Interviewer: The target is an outer membrane protein beta-barrel domain protein from Sporomusa.

Target sequence: MKKVILTTMLASLTLAGTAFASVPGIDTAAGQGEIGYSHYNLKSSVDVLGDMGKLKNNNFQAAYGLSDKLAITGDYLNSESQTFYSPAYGYFNDMNLNSTEIGLQYKLNKNVAVSVGNVKSELKASNDSVSTSEIFAGVAYKGAIADKVDSYASYIRSENVQDWKAGLTYGLASNITLDAGYRSFENDDLGIKAKGMGFGANYKF

Starting nanobody, numbered sequentially: EVQLVESGGGLVQTGDSLRLSCAASGSKRRIILWAWFRQAPGKQRELVARVFLAGSIYYADFAKVRFTISRDTAKQTVYLQMSSLRPEDTAVYYCAVVYRKEEYWGQGTQVTVSS

Designer: Every structure and binding outcome here is computed, not measured.

Interviewer: The first variant makes R30N and I32L in the binder's CDR1. R30 touches target V130 and S131 and pairs with D189; I32 only grazes the target. Would switching improve predicted binding?

Designer: Yes, and this becomes the working design. N30 keeps only V130, while L32 reaches target L123. The added hydrophobic contact may outweigh the lost salt bridge.

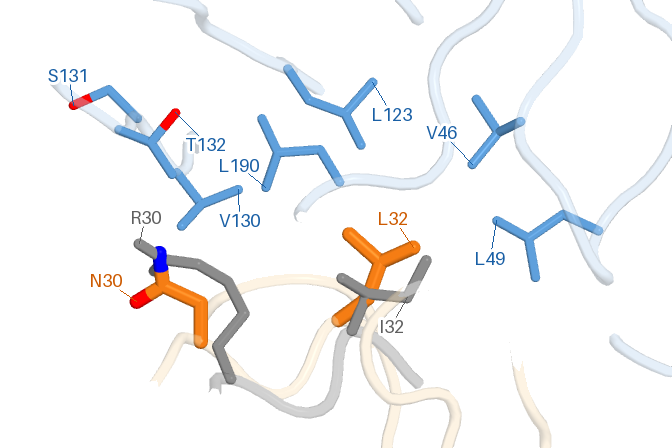
R30N and I32L near target L123, V130 and S131, with old side chains gray, new ones orange and target residues blue. Only one of the repeated predictions is pictured each time, with dashes for its possible hydrogen bonds; the text goes by what most predictions agree on, which may be fewer bonds.

Interviewer: Next come L32Y, L33I and, in CDR2, R50G. L32 touches target L123, while L33 and R50 rest against Y89 and F92. R50 also hydrogen-bonds to the backbone of Y89 and Y91. Is predicted binding better?

Designer: No, far worse. Y32 finds target V130, D189 and L190, but I33 loses F92 and G50 makes no lasting contact. Removing arginine's hydrogen bonds is a plausible cost.

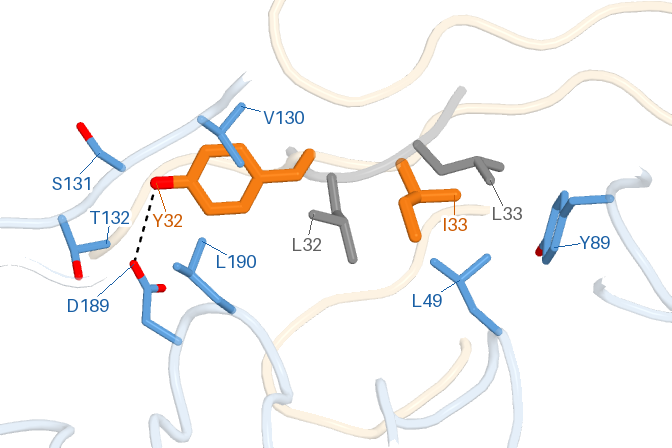
L32Y and L33I near target L49, Y89, V130 and D189.

Interviewer: Take L53Y, Y58D and, in CDR3, V98R. L53 lies along target L123–A125 and D128–V130, Y58 against G90 and Y91, and V98 against V48 and Y89. Do these reduce predicted binding?

Designer: Yes, sharply. Y53 keeps only target S129 and V130. D58 bonds to Y91's backbone and R98 pairs with D47, but these polar gains apparently cannot replace the lost packing.

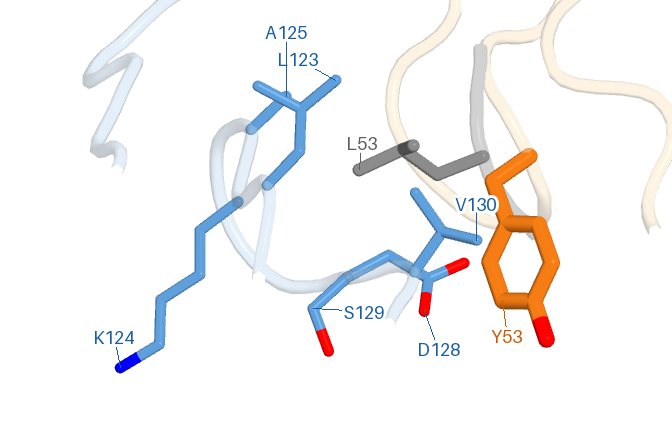
L53Y beside target L123, A125, S129 and V130.

Interviewer: What about L53F, V98W, K101H and E102V? L53 and V98 sit as before, K101 touches target D47 and pairs with D188, and E102 skims V48. Would this be a predicted upgrade?

Designer: No, a lateral change, so the working design stays. F53 keeps only target V130, W98 covers V46, V48 and L49, H101 bonds to the backbone of D188 and D189, and V102 remains peripheral. Gains and losses may cancel.

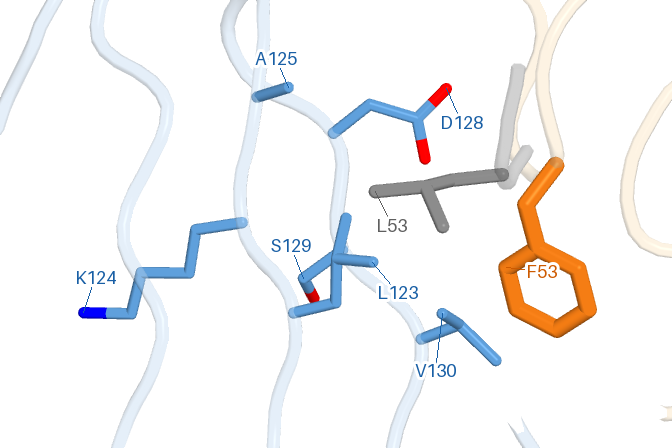
L53F beside target L123, A125 and V130.

Interviewer: Now R50M, F52V and G55K. R50 holds the target's Y89–F92 stretch, F52 nestles among L49, F92, M95, L123 and A125, and G55's backbone bonds to D128. Does the model favor this variant?

Designer: No, it does far worse, and the binder shifts. K55 adds a bond to target N127's backbone, but M50 keeps only Y89 and V52 only F92. Methionine cannot supply arginine's hydrogen bonds, and valine is probably too small for that hydrophobic patch.

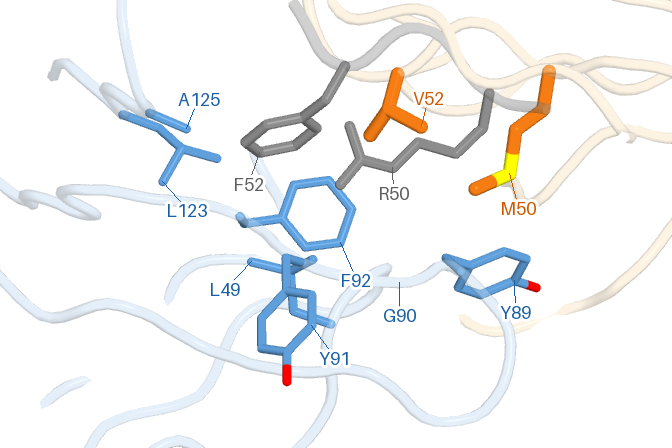
F52V and R50M near target Y89, F92, L123 and A125.

Interviewer: Consider F52M, R100W and E103Y. F52 occupies that patch, R100 bonds to target N160 and D189, and E103 touches V48 and bonds to Y89. Is binding expected to fall?

Designer: Yes, steeply. W100 reaches target L123, V130 and L190, but M52 touches only F92 and D128, and Y103 hardly engages. Binder R29 also loses two salt bridges. The new greasy contacts seem poor compensation.

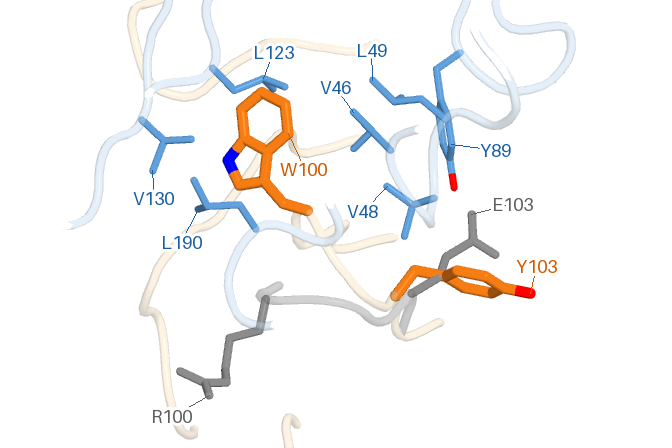
R100W and E103Y near target V48, Y89, L123 and L190, with the old binder laid onto the new pose.

Interviewer: L33W and R50V replace two residues resting on target Y89 and F92. Would adopting them improve the prediction?

Designer: No, it is a large setback. The binder repositions, with W33 on target V48 and V50 on Y89 alone. Tryptophan may be too bulky here, and valine's side chain cannot hydrogen-bond.

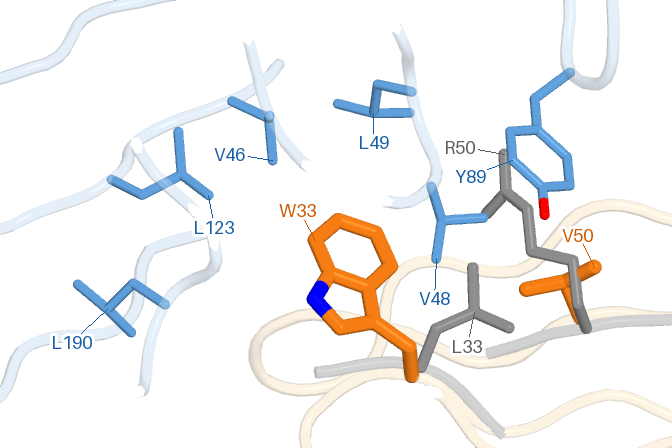
L33W and R50V near target V48, L49 and Y89, with the old binder superposed on the new pose.

Interviewer: Then R50G, Y58I and E102D. R50 and Y58 meet the target's Y89–F92 stretch, while E102 brushes V48. Is modelled binding stronger?

Designer: No, much weaker. G50 loses its contacts, I58 moves onto target F92, and D102 stays marginal. Binder L33 also leaves F92, so the grip on this aromatic stretch probably loosens.

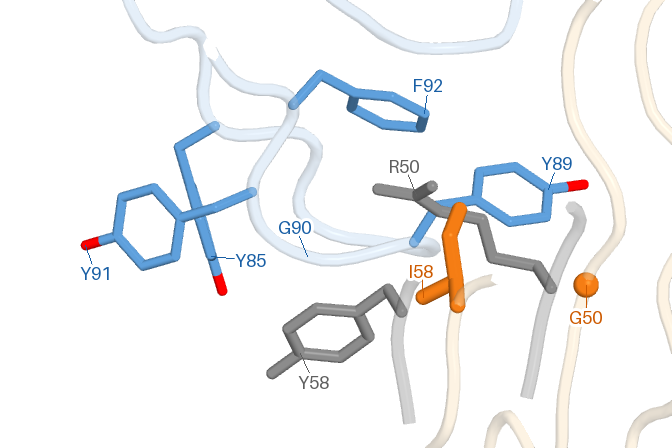
Y58I and R50G beside target Y89, G90, Y91 and F92.

Interviewer: How about L53A, G55S and V98I? L53 spans target L123–A125 and D128–V130, G55's backbone bonds to D128, and V98 touches V48 and Y89. Do they reduce predicted binding?

Designer: No, they increase it, and all three enter the working design. A53 touches just target D128 and S129, S55 adds a side-chain hydrogen bond to D128, and I98 extends to L49. Binder L32 and F52 both gain V130, perhaps using room the leucine vacates. No single substitution can take the credit.

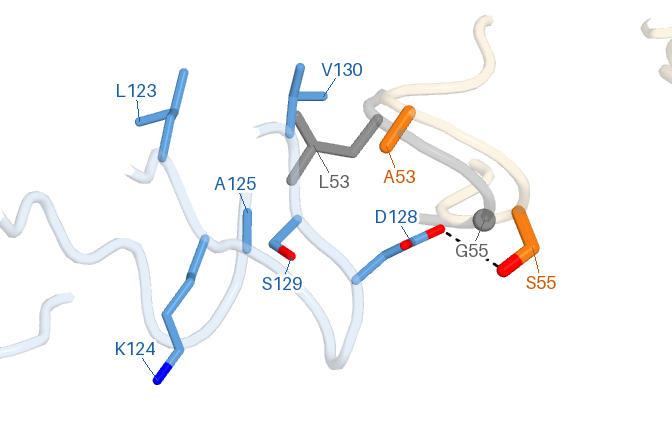
L53A and G55S beside target D128, S129 and V130.

Interviewer: Next are N30I and A96F. N30 leans on target V130, and A96 scarcely reaches Y89. Would this variant improve our predicted hit?

Designer: No, it is a setback. I30 keeps target V130 and F96 meets Y89, but binder A35 loses Y89 and F52 loses V130. The added bulk may displace existing contacts.

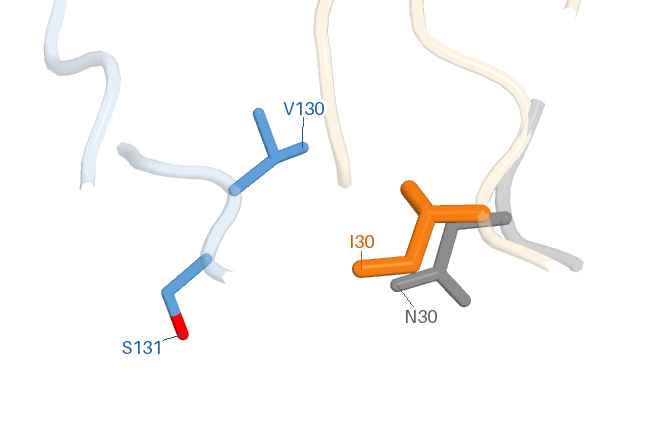
N30I beside target V130 and S131.

Interviewer: Take R29W, R50K and A53T. R29 forms salt bridges with target E134, E159 and D189, R50 holds the Y89–F92 stretch, and A53 touches D128 and S129. Is the binder predicted to do better?

Designer: No, far worse. K50 preserves arginine's contacts, so these don't explain the drop. W29 lies on target E159 and D189 without salt bridges, and T53 takes V130 while binder L32 and F52 lose it. Either could contribute.

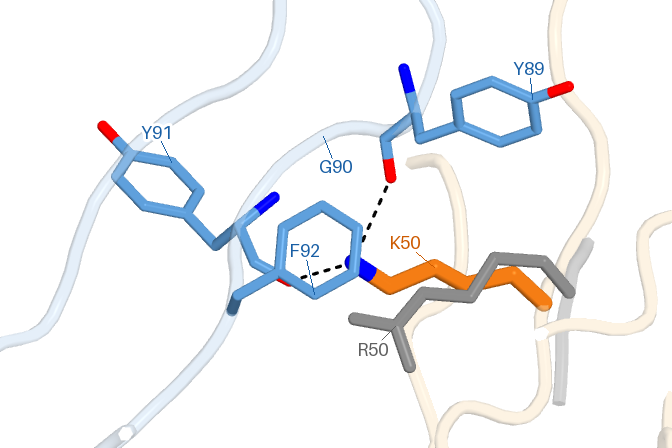
R50K beside target Y89, Y91 and F92.

Interviewer: Now R29Y, S56N, I57T and K101R. R29 has those salt bridges, S56 bonds to target S126, I57 has no stable partner, and K101 touches D47 and pairs with D188. Does predicted binding suffer?

Designer: No, it improves, and all four join the working design. R101 forms salt bridges with target D47, E186 and D188 and bonds to the backbone of N187, G191 and I192, despite the positive K193 nearby. Arginine's broad, hydrogen-donating tip plausibly suits this acidic site. Y29 bonds to E159, N56 to A125's backbone, and binder N30 now to D189, so the credit may be shared. T57 still has no partner.

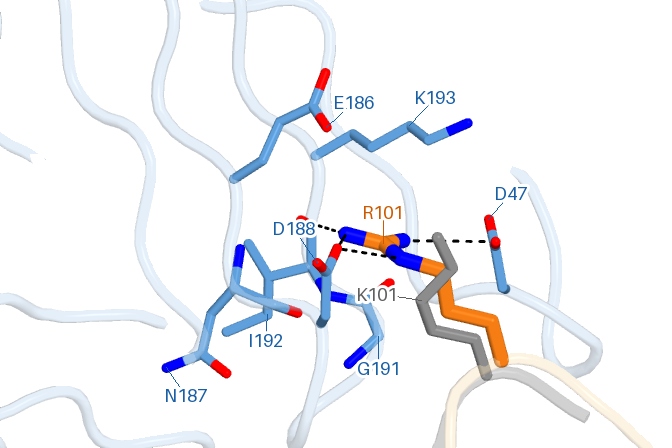
K101R among target D47, E186, D188 and K193.

Interviewer: What of F52Y and A53G? F52 now touches target F92, L123, A125 and V130, and A53 touches D128 and S129. Would switching help in the model?

Designer: No, it comes out about level, so neither is kept. Y52 retains all four partners and bonds to target L123's backbone, while G53 barely makes contact. Keeping the aromatic ring probably preserves the fit.

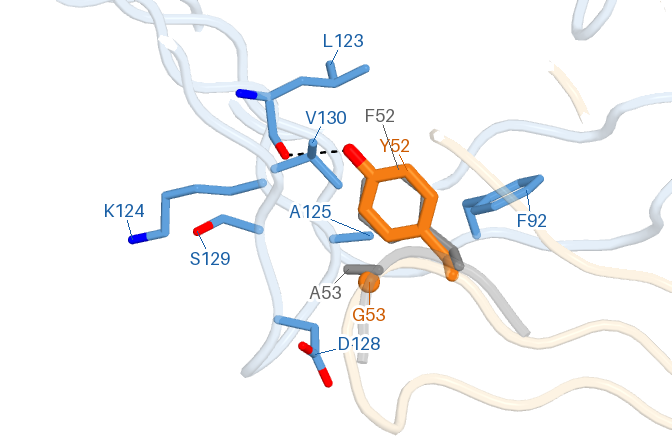
F52Y and A53G near target F92, L123, A125 and V130.

Interviewer: Consider F52T, S55R and R100L. F52 has those four partners, S55 bonds to target D128, and R100 to N160. Is binding predicted to improve?

Designer: No, it falls a long way. R55 gains a salt bridge with target D128, but T52 keeps only F92 and L100 is nearly detached. The emptied hydrophobic patch is a likely cost.

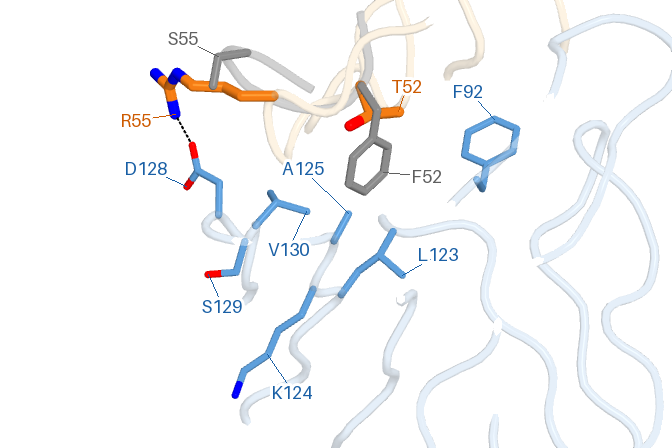
F52T and S55R near target F92, L123 and D128.

Interviewer: Then F52L, A53L and A96P. F52 fills that patch, A53 meets target D128 and S129, and A96 grazes Y89. Do these weaken computed binding?

Designer: Yes, greatly. L52 touches only target F92 and M95, L53 takes over L123, A125 and V130, and P96 has no steady contact. Two leucines apparently cannot replace a ring beside a small residue, though proline may also disturb the backbone.

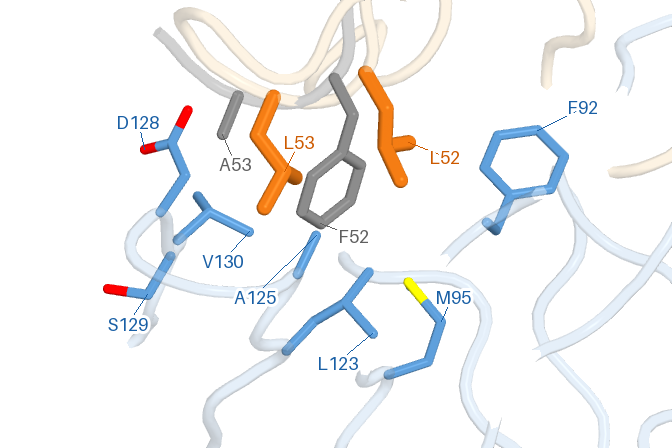
F52L and A53L near target F92, M95, L123 and V130.

Interviewer: How do L33H, S55A, A96D and R101E fare? L33 rests on target Y89 and F92, S55 bonds to D128, A96 skims Y89, and R101 fills the acidic site. Would they be a predicted improvement?

Designer: No, a major setback. H33 keeps both partners and D96 bonds to target Y89, but A55 loses D128. E101 forfeits arginine's whole network and sits near the negative D47, which probably repels it.

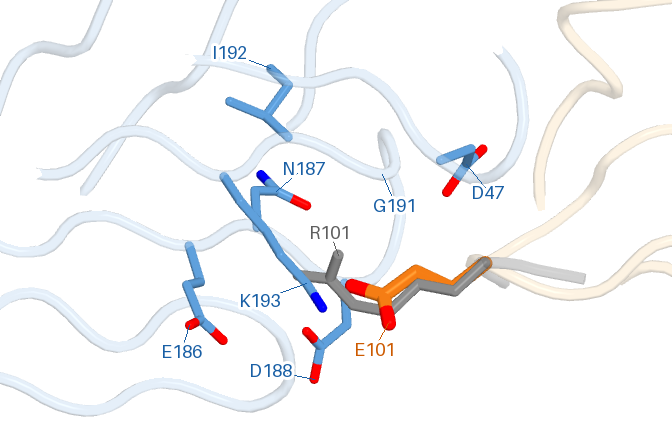
R101E among target D47, E186 and D188.

Interviewer: Which design is best overall?

Designer: The one carrying R29Y, R30N, I32L, L53A, G55S, S56N, I57T, V98I and K101R. It is predicted to bind far better than the start, with a confidently modelled interface.

Final sequence: EVQLVESGGGLVQTGDSLRLSCAASGSKYNILLWAWFRQAPGKQRELVARVFAASNTYYADFAKVRFTISRDTAKQTVYLQMSSLRPEDTAVYYCAVIYRREEYWGQGTQVTVSS

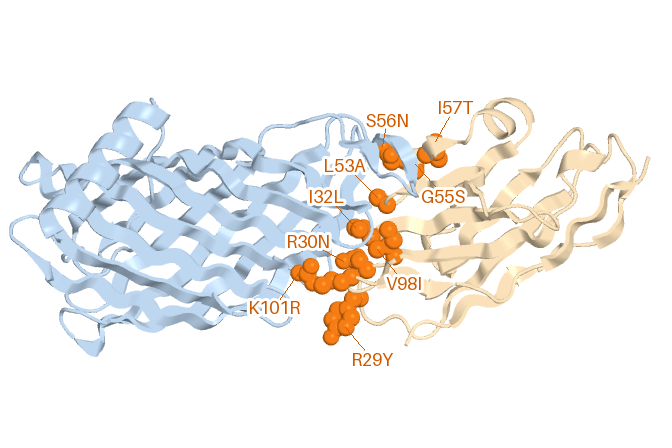
The final complex, with the target pale blue, the binder pale orange and side chains that differ from the start as orange spheres.

Interviewer: What does this target want from a binder?

Designer: The predictions favor covering target Y89–F92 with binder L33, R50 and Y58, supported by A35, F37, L47, I98 and E103. They favor an aromatic ring at binder position 52, with L32 alongside, against target L123 and V130. Around target D128 they favor a small residue at 53 and serine at 55. On the acidic side, they favor binder R101 against target D47, E186 and D188, with Y29, N30 and R100 bonding to E159, D189 and N160 respectively.

They argue against replacing R50, removing the ring at 52, or putting an acid at 101. These substitutions always come with others, so each preference is an inference from the combinations.